# A minibinder against a Priestia helix-turn-helix regulator

The target was a helix-turn-helix transcriptional regulator from Priestia: MKLKNKSTDEKEIKLEIGRRIREQRKANGFKTSQTYRNLDIPRTTYTGYEMGSRTPDPATMKRIANYLNTTVSYLMCETDDPEIKQSTSSFEEILEEKSLTIGGKPLTEEQWAALYSTLKDINEQNEKNTKH

The starting binder had 86 residues: ELEPIEEYRNGDNYRINFPLKLGDKPLVLRFNFKKDKDKVELQLLQDSDNQYYLLAEFPITKEQAKTLIELLEAFSDVKYIKKDDQ

Here is the predicted structure of the unmutated complex.
């Protein structure tokens, strides 16, 4: 009966979560030590996540998902799609707004102009390479 | 609310995230350095709840990445951890 297998289902889910974390780490080309150091997670705790003996809390799971360029939904086995989704906003619409803050600090108009010019040059060069 | 800027250079793949805010929308400008690639992958990401949404992605040269990173560091009180191999 399904109820008598609940503990087994939970163990299998935890193992799969750990496998997904490991596979996404490998897909990014990150070493285990890079990952736990960069996330400021103790070594044994992090290896427990990948082995499925521990499961990250929600805040930690988000930090892991963001670091590994995937979603909490994928890591939590709520979807089979590991990829982040495309935005419907255009790159040009983003560049036209002037209320930009970096690291909590609003840019001056001069700083924004410098950043905008640099990003625009990069985008134009990339389009030329693609077309040619 | 400030997210740390992460930078690790160990001769491996790594990434640097610059948290941005455009109006009230949280964004991340991300540089992906790949050991075996000549180009840096630049991503602009929208952070909405538990998801990133990709706004733009394209390869840039390491020189372009250096210019952008220097601008971003100059514009903010950058706090990040930088580790290199010997």
């Amino acid at each position: 009966m399904k109820l008598k297998n609940k503990s087994t289902d939970e163990k299998e889910i935890k193992l799969e979560i750990g496998r997904r974390i490991r596979e996404q780490r490998k897909a990014n080309g990150f070493k285990t030590s890079q990952t736990y150091r960069n996330l400021d997670i103790p070594r044994t705790t992090y290896t427990g996540y990948e082995m499925g003996s521990r499961t990250p809390d929600p805040a930690t799971m988000k930090r892991i998902a963001n670091y590994l360029n995937t979603t909490v939904s994928y890591l939590m086995c709520e979807t089979d799609d590991p990829e982040i989704k495309q935005s419907t906003s255009s790159f040009e619409e983003i560049l036209e707004e002037k209320s930009l803050t970096i690291g909590g600090k609003p840019l001056t108009e001069e700083q924004w102009a410098a950043l905008y010019s640099t990003l625009k040059d990069i985008n134009e060069q990339n389009e030329k390479n693609t077309k040619h | 609310e400030l997210e740390p800027i992460e930078e690790y250079r160990n001769g491996d793949n790594y990434r640097i995230n610059f948290p941005l805010k455009l109006g009230d929308k949280p964004l991340v400008l991300r540089f992906n350095f790949k050991k075996d690639k000549d180009k840096v992958e630049l991503q602009l990401l929208q952070d909405s709840d538990n998801q990133y949404y990709l706004l733009a992605e394209f390869p840039i040269t390491k020189e372009q990445a250096k210019t952008l990173i220097e601008l971003l560091e100059a514009f903010s009180d950058v706090k990040y951890i930088k580790k290199d191999d010997q």

Binder strands paired with target backbone at Lys85–Ser87 and Ser99–Gly103. Nonpolar side chains covered the target's Phe91, Ile94 and helical stretch from Gln111 to Asn126, while polar groups reached Asn28 and Lys62–Asn69. Every structure and binding outcome here was predicted by modelling, not measured. Each round mutated the parent sequence, the best design up to then.

## Strand edges and nearby side chains

In round 1, L2N+G23N+Y53P+L54E scored below the parent sequence and was dropped. No reliable complex emerged. Binder Tyr53 had lain along target Lys85–Ser87, where Leu54 paired backbones. Proline lacks an amide hydrogen and distorts strands, making Y53P a plausible but unproven cause.

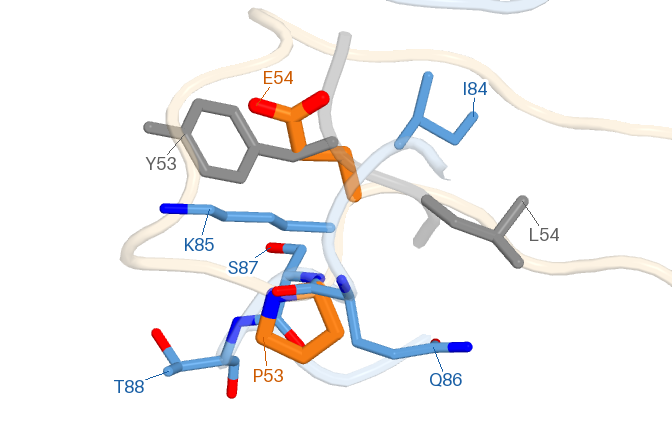
L54E and Y53P overlaid on the earlier pose beside target Ile84–Thr88, with old side chains gray, new ones orange and target residues blue. Only one of the repeated predictions is pictured each time, with dashes for its possible hydrogen bonds; a bond that most other predictions lack is treated as absent in the text.

N50W+Q51D+A74L, in round 2, was predicted to be harmless but was not kept. Binder positions 50 and 51, previously at the fringe of contact, both packed against target Val72 and hydrogen-bonded to Ser73. Position 74 stayed off the target. The added contacts brought no net gain.

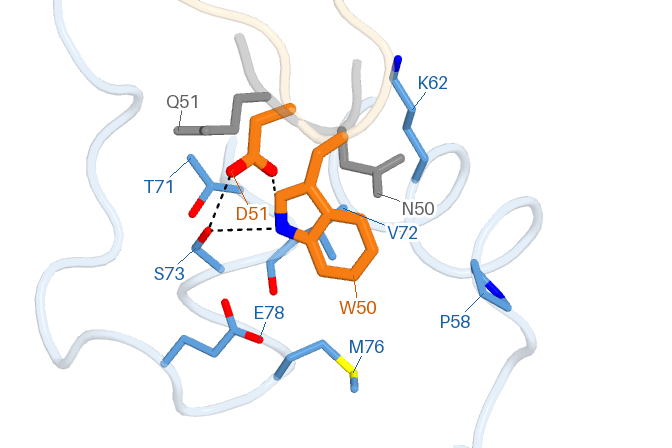
Q51D and N50W near target Lys62, Thr71, Val72 and Ser73.

Round 3's R30L+L44V scored level with the parent sequence, which stayed. Leucine could not reproduce binder Arg30's hydrogen bonds to target Asn66 and Asn69, and valine shortened the side chain facing Phe91 and Ile94. The pose was uncertain, so this tolerance was doubtful.

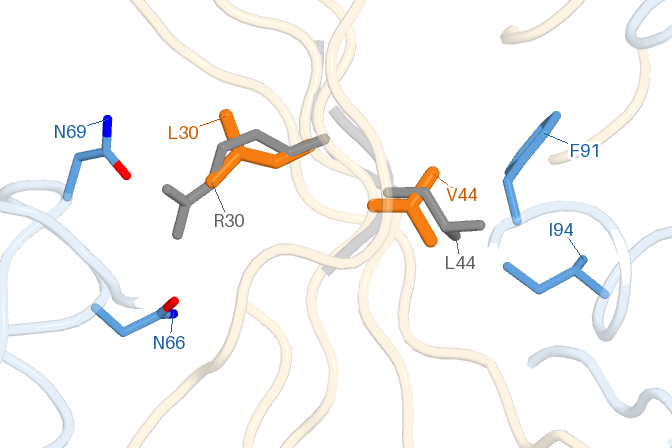
L44V and R30L with target Asn66, Asn69, Phe91 and Ile94.

## The nonpolar face

With L55I+F75Y in round 4, the modelled interaction got stronger, and both mutations were kept. Binder Ile55 exchanged a contact with target Ser89 for Phe91, retaining Ser87 and Ile94. Its branched side chain suits strands and may have fitted this oily patch better. Binder Tyr75 kept target Leu107 and Gln111 but left Ile102. Neither mutation was tested alone.

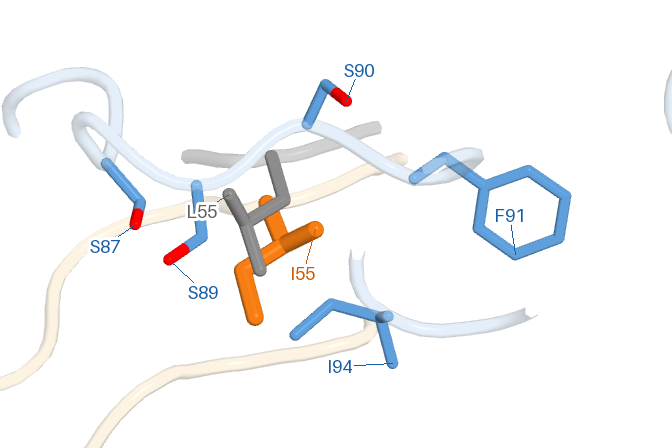
L55I among target Ser87, Ser89, Ser90, Phe91 and Ile94.

L42Q+L72E was predicted to be severely damaging in round 5 and was discarded. No dependable pose remained. Binder Leu72 had touched target Ile102 and Leu115, poor partners for a charge. Leu42 had no stable target contact, so glutamine there may instead have disturbed the binder's core.

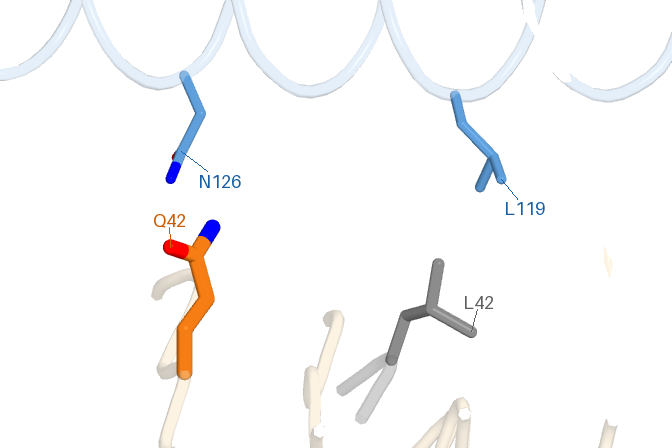
L42Q overlaid on the earlier pose near target Leu119 and Asn126.

## The polar rim

Round 6 brought Y8I+Q46E+Q51E+K83V, which scored above the parent sequence and replaced it. Binder Glu51 turned a glancing contact into packing on target Thr71 and Val72, with hydrogen bonds to Val72 and Ser73. Carboxylates accept such bonds well, although Asp51 had made similar ones without a net gain. Binder Glu46 still bonded to target Ser87, while Ile8 and Val83 largely withdrew from target Asn38. The credit could not be divided.

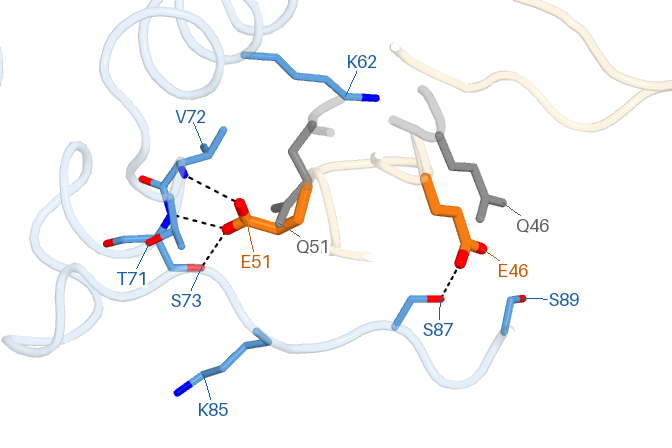
Q51E and Q46E near target Thr71, Val72, Ser73 and Ser87.

D12E+K21E+L54I was predicted to be tolerated in round 7, without being adopted. Binder Glu12 gained a salt bridge to target Lys31, and Ile54 added packing on Ile84 and Gln86. Binder positions 21 and 54 kept their backbone pairing, which probably mattered more than their side chains.

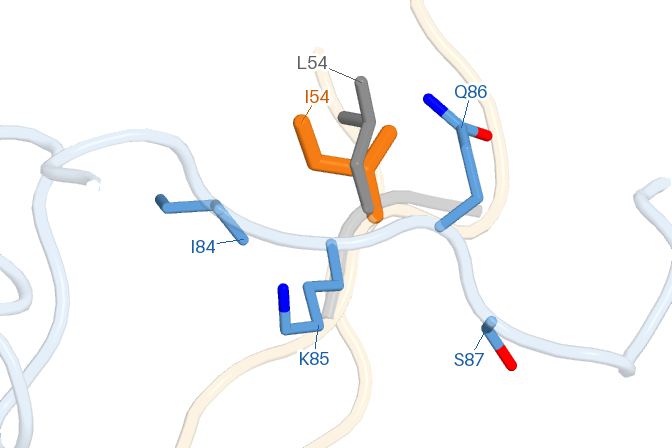
L54I alongside target Ile84–Ser87.

In round 8, R15Q+S48V weakened the modelled interaction and was set aside. Binder Arg15 had bonded to target Asn28 and rested on Phe30 and Tyr67. The shorter glutamine bonded to Asn66, Tyr67 and Asn69, but lost Asn28 and the aromatic packing. Binder Val48 also lost a backbone bond to target Lys62. Either loss could have contributed.

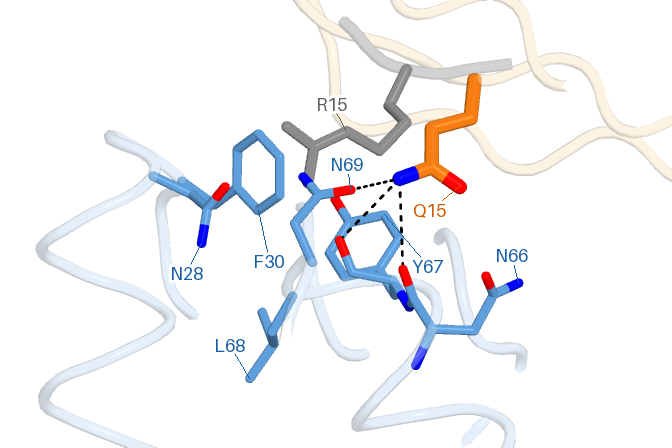
R15Q with target Asn28, Phe30 and Asn66–Asn69.

## The binder helix and loops

E46T+L68T+L72I, tried in round 9, was predicted to be harmful and went no further. Binder Leu68 had packed against target Thr118, Leu119 and Ile122, whereas the smaller, more polar threonine only grazed that helix. Binder Thr46 lost the bond to target Ser87. Ile72's firmer contact with target Ile102 apparently did not compensate.

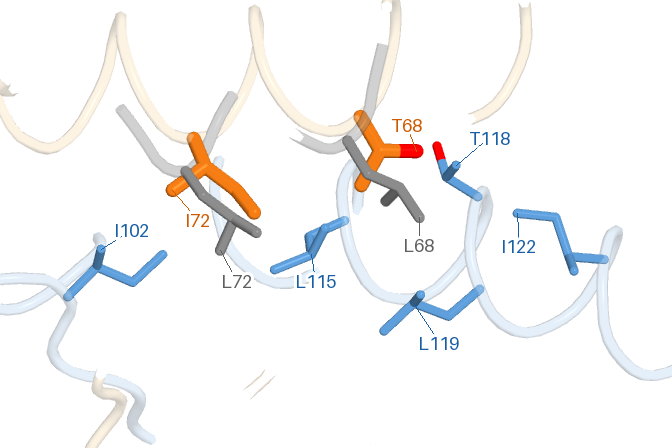
L68T and L72I facing target Ile102, Leu115, Thr118, Leu119 and Ile122.

Round 10's N10I+N50G+E73Q was predicted to be advantageous and was carried forward. Binder position 50 had only brushed the target, but as glycine its backbone bonded to target Asn66. Binder Tyr52 gained a backbone bond there too, and Asp49 formed a salt bridge with target Lys62. Glycine's flexibility may have let the turn settle. Binder positions 10 and 73 made no lasting contacts before or after.

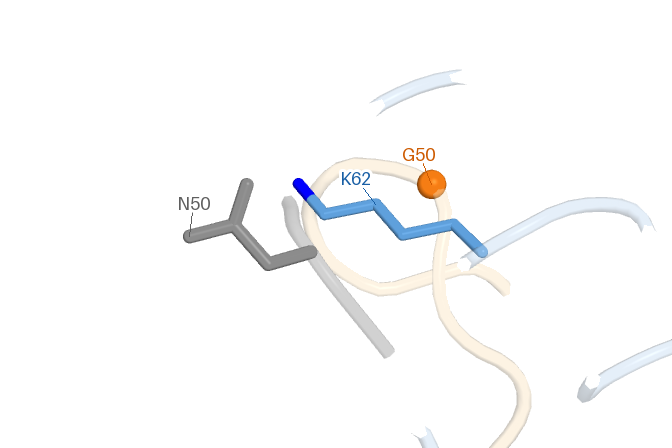
N50G near target Lys62, with the old binder overlaid on the new pose.

K25Q+E51R+D77A scored far below the parent sequence in round 11 and was rejected. Binder Gln25 lost lysine's bond to target Ser89. Arg51 still packed on target Val72 but lost glutamate's backbone bond, consistent with a site preferring an acceptor. Binder Ala77 only skimmed target Lys105. Farther away, binder Asn13 and Arg15 both released target Asn28.

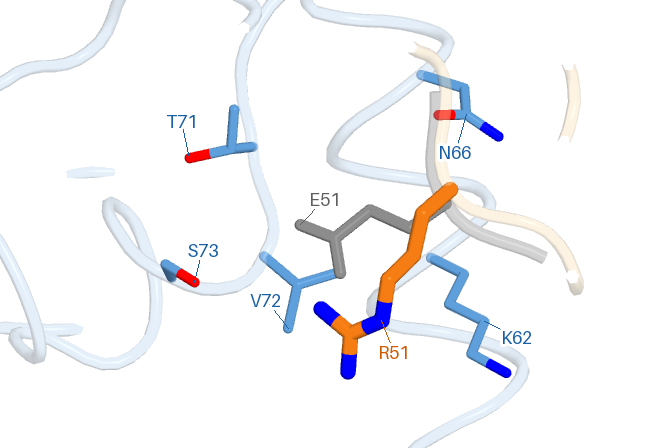
E51R near target Lys62, Asn66 and Thr71–Ser73.

## The binder's amino-terminal region and sheet

In round 12, P4V+R9E+L22A was predicted to be helpful and gave the new parent sequence. Binder Glu9 formed a salt bridge with target Arg37, where arginine had offered a like charge and no steady contact. Val4, like the proline before it, stayed clear. Binder Ala22 kept target Glu97 but gave up Ile94 and Leu100, while binder Lys25 gained Ile94 and Pro19 paired with target Gly103. The smaller residue may have eased strand pairing.

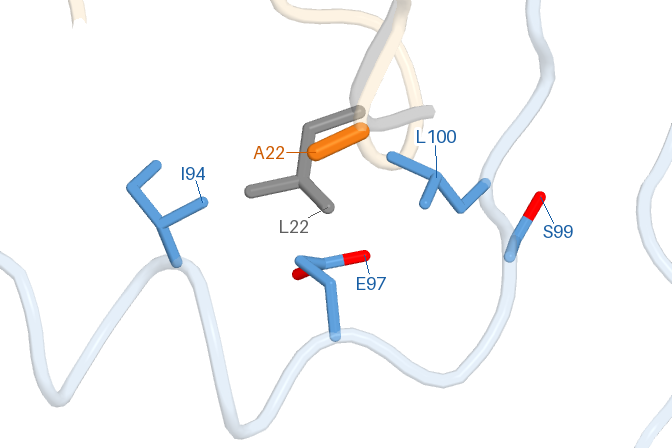
L22A beside target Ile94, Glu97, Ser99 and Leu100.

The modelled interaction got weaker with N13G+A56P in round 13, so neither was retained. Binder Asn13 had touched target Asn28–Phe30 and Gln34. Glycine lost all of this, and binder Arg15 also left Asn28 and Phe30. Binder Pro56 still touched target Phe91 but may have strained its strand.

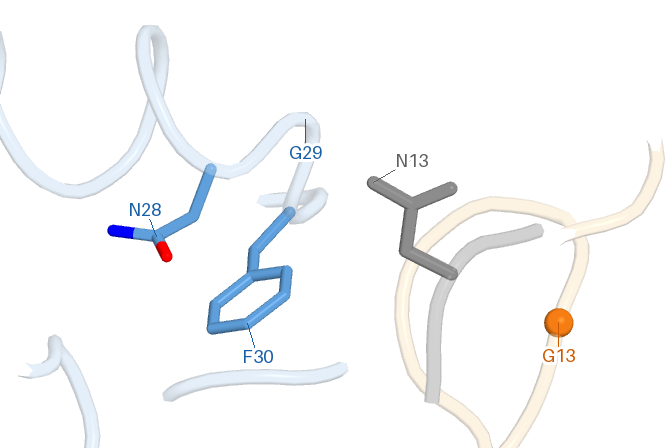
N13G next to target Asn28, Gly29 and Phe30.

D12E+F18V+P19R scored about the same as the parent sequence in round 14 and was left behind. Binder positions 12 and 18 remained off the target. Arg19 lost proline's backbone pairing with target Gly103, suggesting that this bond was dispensable.

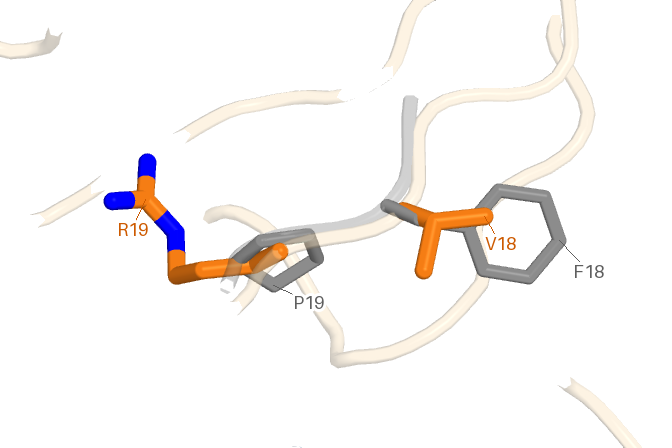
P19R and F18V, with no target residue close enough to draw.

Round 15's P19R+L44I+A56P was predicted to be damaging and was not adopted. Binder Arg19 again lost the pairing with target Gly103, but had been tolerated before, pointing toward the other mutations. Binder Ile44 kept target Phe91 and lost Ile94. Pro56 kept Phe91, yet both variants carrying it fell behind, as might be expected of proline within a strand.

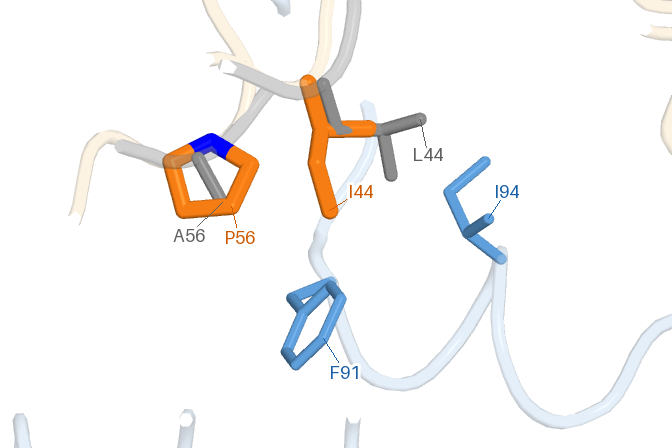
L44I and A56P against target Phe91 and Ile94.

E6A+E9K+D77G, in round 16, was predicted to be harmless, and the parent sequence stood. Binder Ala6 lost packing on target Asn38 and Tyr67, Lys9 lost the Arg37 salt bridge, and Gly77 lost a faint contact with Lys105. That salt bridge was therefore unlikely to explain round 12 by itself.

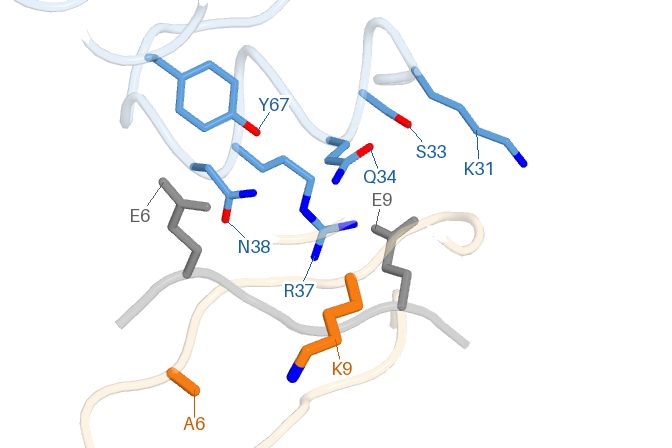
E9K and E6A near target Gln34, Arg37, Asn38 and Tyr67.

## The whole interface

The best design came from round 12 and scored far above the start, with a confidently predicted interface: ELEVIEEIEIGDNYRINFPLKAGDKPLVLRFNFKKDKDKVELQLLEDSDGEYYLIAEFPITKEQAKTLIELLQAYSDVKYIKVDDQ

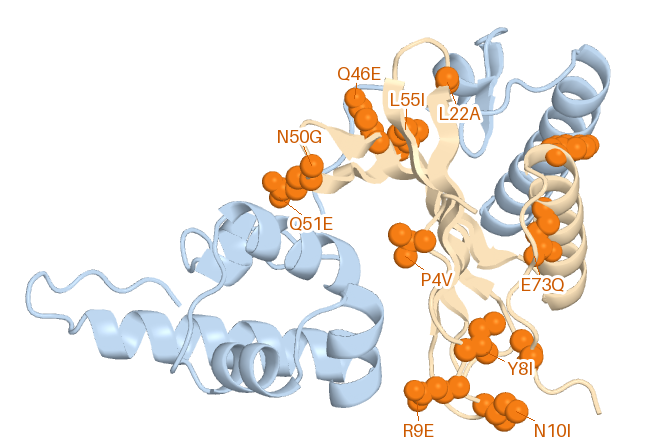
The final complex, with the target pale blue, the binder pale orange and side chains differing from the start as orange spheres.

Because mutations came in groups, individual preferences remain inferences. The predictions favor a nonpolar face, with binder Leu44, Ile55 and Phe58 around target Phe91, and leucines at binder positions 68 and 72 against target Ile122 and Leu115, respectively. They favor intact backbone pairing through binder positions 21, 23 and 54, while a small alanine suffices at 22.

At the rim, the models favor binder Asn13 and Arg15 against target Asn28 and Phe30, a flexible Gly50 near Asn66, and hydrogen-bond acceptors at binder positions 46 and 51 for target Ser87 and Val72. They disfavor proline at binder strand positions 53 and 56, polar replacements for leucines 42, 68 and 72, and arginine at 51. Salt bridges to target Lys31 and Arg37 appear optional.